# Substitutions in a nanobody against an ArsR/SmtB family transcription factor

Target, an ArsR/SmtB family transcription factor from Terribacillus saccharophilus: MHLTNKLHVEKTTKCLRLLSDPTRLMILKLVQKQAYCVCQFVDMFDTSQPAISQHLRKLKNAGMLHEEKRGQWRFFSINDEFEGKDLVISILDQLDENDPVFQTIKKKECPVDCN

Starting nanobody, numbered sequentially along the chain: QVQLVESGGGLVQAGGSLRLSCAASGNIFKIYIMGWYRQTPGSQRELVATIRRSKNRPAGNTNYVDSVKGRFTISGDNAKNTVYLQMSSLKPEDTAVYYCNLEQVRIITVKVYNYWGQGTQVTVSS

Folding the sequences together gives this model.
Amino acid sequence: MHLTNKLHVEKTTKCLRLLSDPTRLMILKLVQKQAYCVCQFVDMFDTSQPAISQHLRKLKNAGMLHEEKRGQWRFFSINDEFEGKDLVISILDQLDENDPVFQTIKKKECPVDCN
Amino acid sequence: QVQLVESGGGLVQAGGSLRLSCAASGNIFKIYIMGWYRQTPGSQRELVATIRRSKNRPAGNTNYVDSVKGRFTISGDNAKNTVYLQMSSLKPEDTAVYYCNLEQVRIITVKVYNYWGQGTQVTVSS
């Protein structure tokens, strides 16, 4: 017996378009394990804060991210439930954590002191 | 197109100290990793220490191989893209060619870049 969480073509296409960007793909992979703040992503991806904020907003608007305030910092983590979660998790599970790109990005992580 | 210029190697008696320097130039990104590796003949290069570098922030996120913890200190100078390895309490087993490394990633093209210096000999006599 199959229990199915099938998606319409439109939602499937939207999920795939969001994950096709290397930065958004890596953001989602990272937040599966722990929450991160904007400045940590800026450091890891060596890009501007407005560019990171735009990626985060796209993912949050799609329901994929949860935002939480911890003191002066805003942290992002993966949402427990959202339309398309099974597809997104399946894609993330195919990523090799030993990939040199992922490993080098992790080395650039700033400790939680994001000042 | 990154160049690394190492200096500070030499001969020292056991218990002594040396300071290695590595100056980086060329197409260096905002955030990058610099480090020191060492190699003896017939062995693979061994990680010694790494440090996360930033043009806009103080140096941070140091990492050391266990055999040098408490004896070696890696540090950086933001003004010159330069890192240092302060080696203290040197032992004969620290004798090796020491290589500077710079590692950086461009996420948009999904590409990692690694650069190496020429190596500098450190010899610790008994």

Every structure and binding outcome described here is computed rather than measured.

## Charged contacts of the CDR loops

The first candidate carries E103F in CDR3, where the glutamate packs against and hydrogen-bonds to target T104 and forms a salt bridge with target K107. Against the target, the variant is predicted to perform far worse than the running best, here the starting design. No reliable complex emerges, plausibly because a phenyl ring supplies neither charge nor hydrogen bonding.

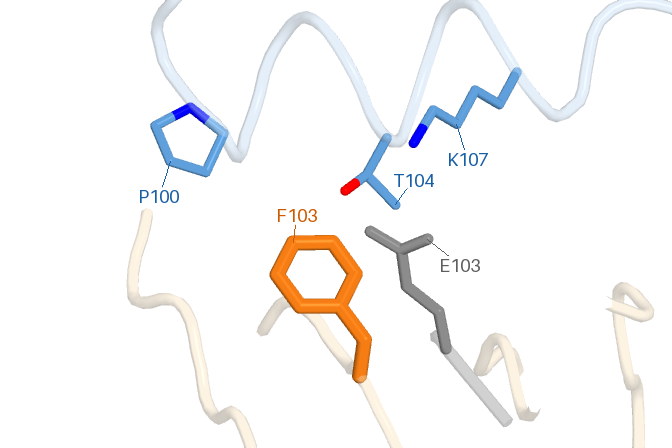
E103F near target P100, T104 and K107, with the old side chain gray, the new one orange and target residues blue. Throughout, dashed lines are the polar contacts of just the one model drawn; some don't hold up in repeat predictions, and the text doesn't count them.

The next candidate combines I31F in CDR1 with R52K and R57Y in CDR2. Binder I31 touches target D43 and K108, both arginines pair with D43, and R52 also meets target K108 and C110. Per the model, the combination probably lowers affinity sharply. Its placement is uncertain; weaker charge pairing may contribute, but no substitution is isolated.

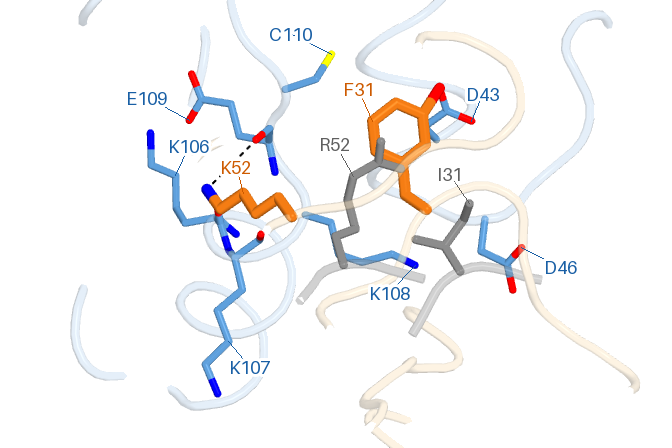
R52K and I31F near target D43, K108 and C110.

R52W, R57H and E103N together replace the arginines paired with target D43 and the glutamate paired with target K107. Set against the running best, this variant is a far weaker binder in the prediction. It finds no dependable binding mode, perhaps because salt bridges are removed at both sites.

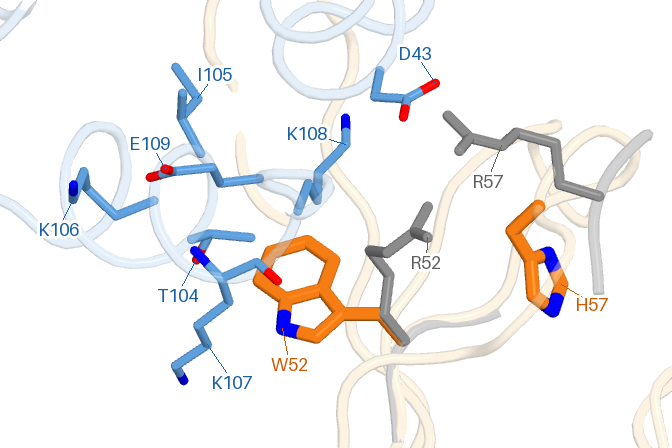
R52W and R57H, overlaid on the earlier design's pose, near target D43 and K108.

E103G removes the side chain that engages target T104 and K107. In the model, it seems to bind far less strongly than the running best. The complex is again poorly defined. Since glycine and phenylalanine both fare badly, loss of the carboxylate is a likelier cause than crowding.

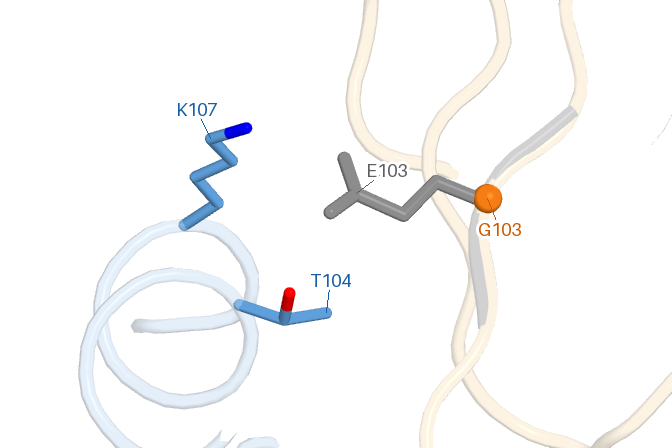
E103G, overlaid on the earlier design's pose, near target T104 and K107.

## CDR1 and CDR3 against the target helices

I31T changes the CDR1 isoleucine lying against target D43 and K108. With this substitution, the complex is expected to form more readily, and the candidate becomes the running best. Binder T31 hydrogen-bonds to K108 and the D43 backbone, and gains a backbone hydrogen bond to target D46. A small hydroxyl side chain probably suits these charged surroundings better than a hydrocarbon.

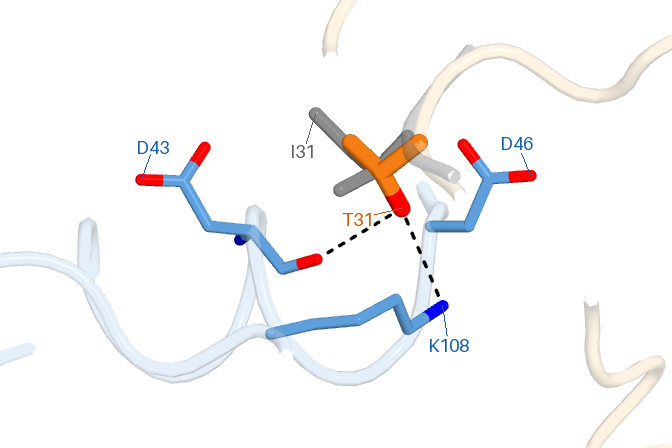
I31T among target D43, D46 and K108.

V105L lengthens a CDR3 side chain that rests on target T104. Predicted binding is improved, and L105 is carried forward alongside T31. The leucine meets target V101 and I105, while binder I107 loses contact with the latter. The added reach likely gives a better fit to the nonpolar side of this helix.

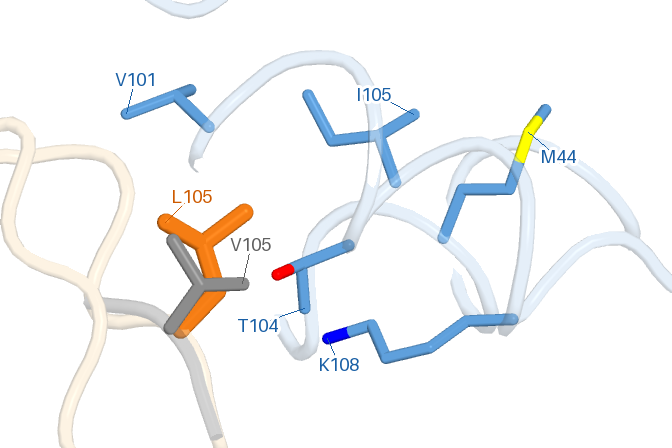
V105L beside target V101, T104 and I105.

F29N and Y32A in CDR1 come with E103V. Binder F29 lies against target D46, Y32 grazes target K108, and E103 holds target T104 and K107. This variant is computed to perform far worse than the running best. N29 still meets D46, but A32 has no lasting contact, V103 only brushes T104, and framework N61 loses its hydrogen bond to the target E109 backbone. Losing the glutamate could account for much of this, although the other substitutions may contribute.

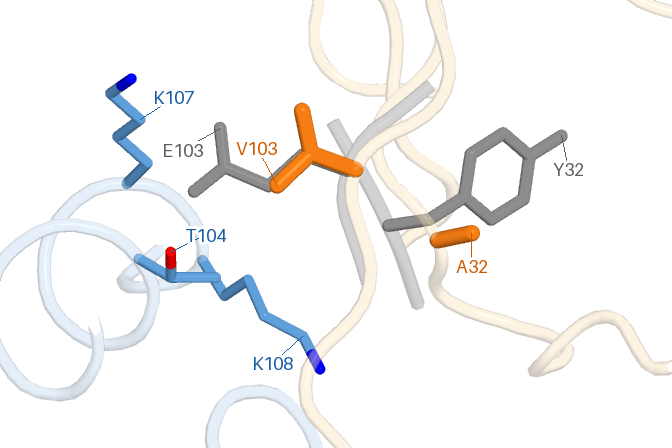
E103V and Y32A near target T104, K107 and K108.

K30R exchanges a CDR1 lysine whose backbone hydrogen-bonds to target D46. Per the model, it probably leaves affinity about the same, and it is not retained. R30 rests against target T47. Binder R106 gains a salt bridge and I107 a backbone hydrogen bond to D46, while positions 30 and 31 lose their backbone bonds to it, so gains and losses may cancel.

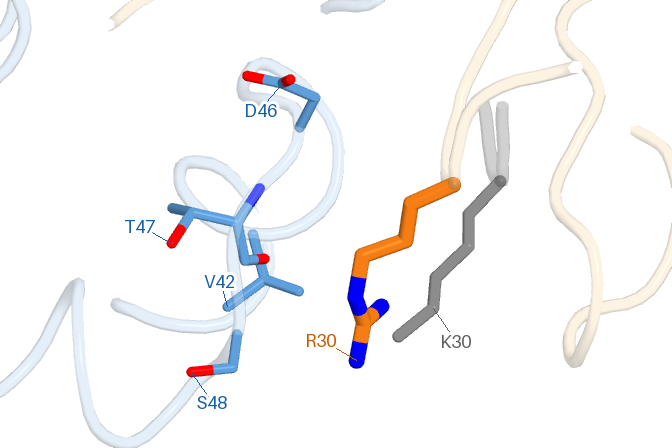
K30R near target V42, D46 and T47.

E103Q, L105V and I107V all fall in CDR3. The old residues contact target T104 and K107, V101 and I105, and P22 and F45, respectively. Set against the running best, the variant is a far weaker predicted binder. No trustworthy arrangement is found. Neutralizing the glutamate and shortening the hydrophobic side chains could each matter.

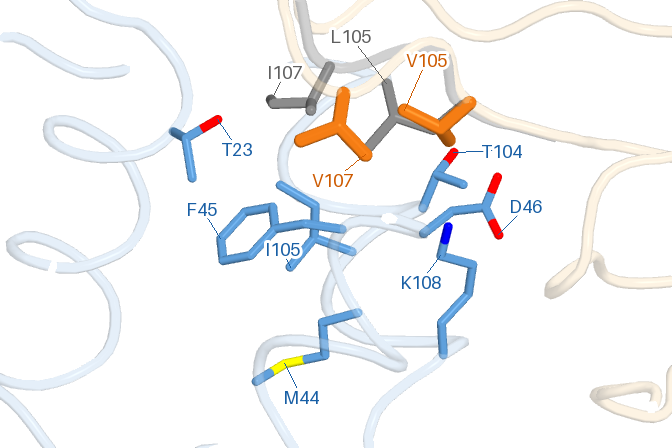
I107V and L105V, overlaid on the earlier design's pose, near target F45, T104 and I105.

## CDR1 and CDR2 around target D43 and K108

T31I restores the original isoleucine in place of the threonine hydrogen-bonded to target D43, D46 and K108. The modelled variant seems to bind less strongly than the running best. Isoleucine still touches D43 and K108 but makes no hydrogen bonds, supporting the inference that polarity matters here.

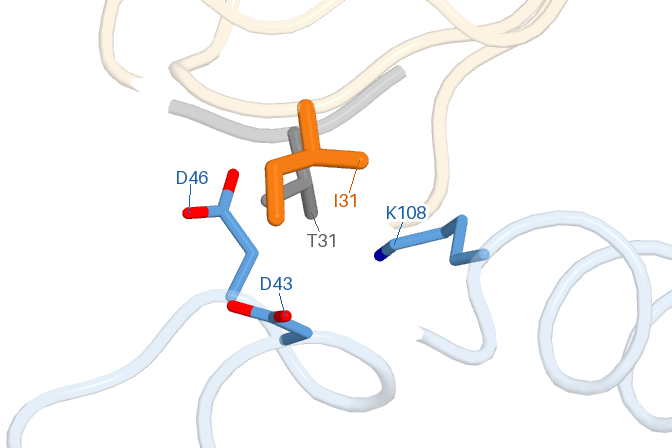
T31I among target D43, D46 and K108.

T31V keeps the shape of that same threonine but trades its hydroxyl for a methyl group. With this substitution, the complex is expected to form far less readily. Valine retains the backbone bond to target D46 and lies against target K108, yet the hydrogen bonds to K108 and target D43 disappear. This again implicates the hydroxyl, although the contacts do not explain why valine costs more than isoleucine.

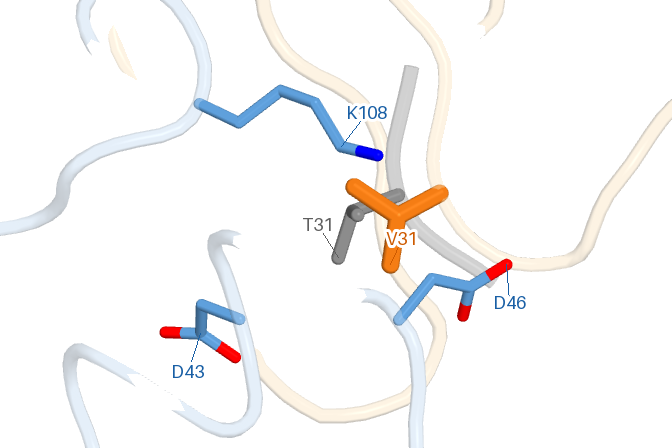
T31V among target D43, D46 and K108.

I33D puts an acid in place of a CDR1 isoleucine resting on target K107 and K108. Predicted binding is severely impaired, and the binder cannot be placed with confidence. Although lysines might seem to invite an acid, this position probably needs to cover their hydrocarbon stems.

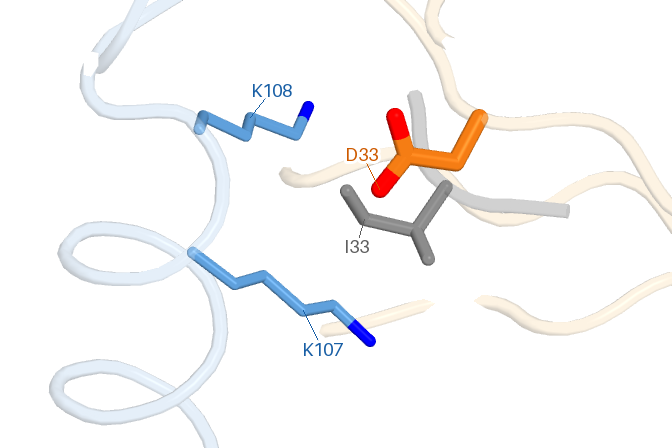
I33D beside target K107 and K108.

R52Y replaces a CDR2 arginine that, in the running best, leans on target K108. Against the target, the variant is predicted to perform worse. Tyrosine touches both K108 and target D43, and binder R57 gains contact with target C110, so lost packing is no explanation. Removing positive charge near D43 is a possible cause.

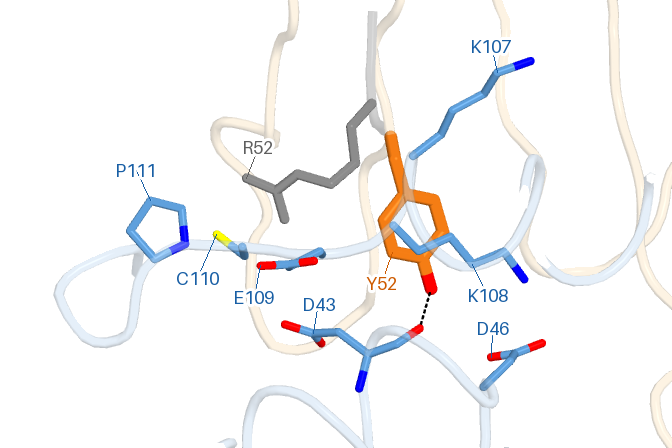
R52Y near target D43, K108 and C110.

## Loop positions around the interface rim

Another candidate joins K30R with N56T in CDR2 and I108Q in CDR3. The K30 backbone bonds to target D46, N56 has no persistent contact, and I108 only skims target P22. Per the model, the combination probably boosts affinity, and all three substitutions enter the running best. R30 keeps the backbone bond, forms salt bridges with target D43 and D46, and hydrogen-bonds to the target V42 backbone, while binder T31 loses its bond to D46. T56 makes no steady contact, and Q108 lightly touches target P22 and T47. The arginine looks well matched to this acidic patch, but K30R alone is neutral, so the gain belongs to the combination.

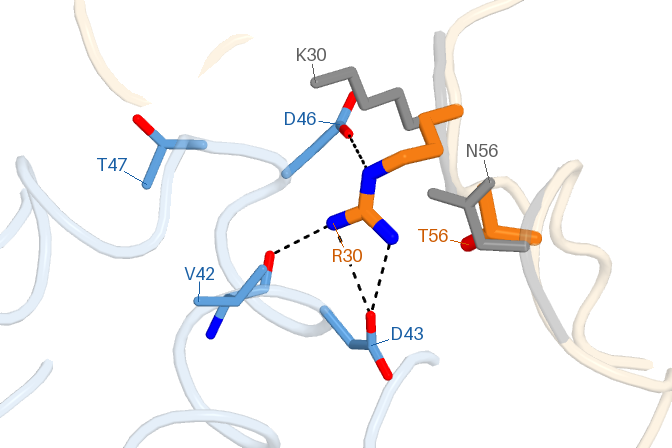
K30R and N56T with target V42, D43, D46 and T47.

Y32L replaces the CDR1 tyrosine that grazes target K108. Set against the running best, the variant is a weaker binder in the model. Leucine makes no stable contact, binder R30 loses its bonds to target V42 and D43, and binder T31 loses its bond to the D43 backbone. Despite some new packing elsewhere, these losses suggest that the tyrosine helps position its neighbors.

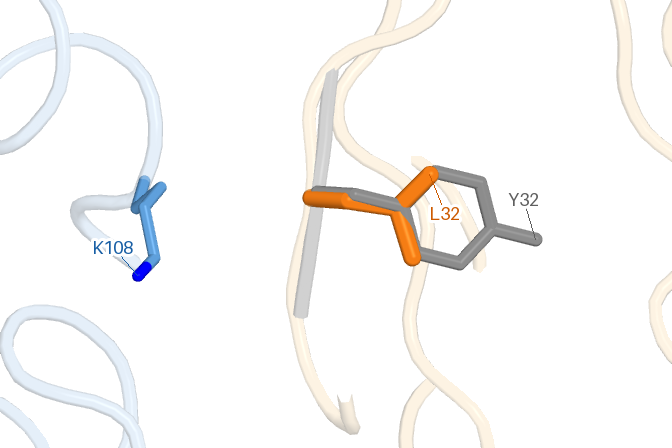
Y32L near target K108.

R30K returns lysine to the position engaging target V42, D43 and D46. The modelled variant seems to bind about as strongly as the running best, which keeps R30. Lysine makes only glancing contact with target V42, D46 and T47. The arginine's salt bridges therefore appear to add little, perhaps because water competes for them.

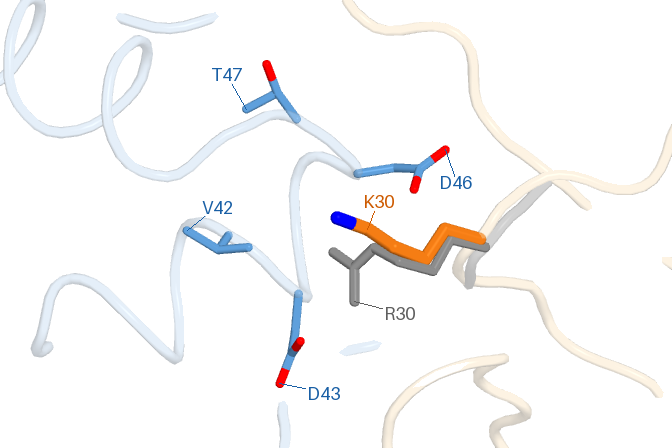
R30K near target V42, D43, D46 and T47.

## The interface as a whole

The best design overall carries K30R, I31T, N56T, V105L and I108Q. It is predicted to bind far better than the starting nanobody, with a confidently modelled interface.

Final sequence: QVQLVESGGGLVQAGGSLRLSCAASGNIFRTYIMGWYRQTPGSQRELVATIRRSKTRPAGNTNYVDSVKGRFTISGDNAKNTVYLQMSSLKPEDTAVYYCNLEQLRIQTVKVYNYWGQGTQVTVSS

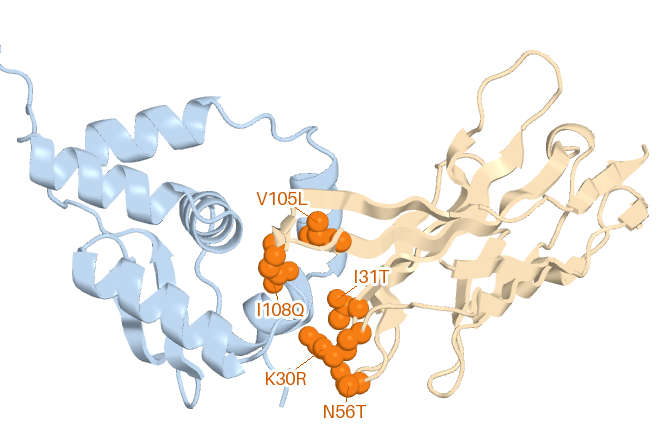
The whole final complex, with the target pale blue, the binder pale orange and side chains that differ from the start as orange spheres.

The predictions favor a binder with glutamate at 103, facing target T104 and K107, and threonine at 31, between target D43 and K108. They favor hydrophobic side chains nearby: isoleucine at 33 against the target lysines, and leucine at 105 against target V101 and I105. Binder I107, V110 and V112 extend this nonpolar surface over target P22, F45, P100 and V101, while R57 pairs with target D43 and N61 bonds to the target backbone, although none of these is varied alone. Arginine is preferred to tyrosine at 52, and tyrosine to leucine at 32, whereas position 30 accepts either lysine or arginine. The predictions most clearly disfavor replacing the glutamate at 103, removing the hydroxyl at 31 and placing an acid at 33.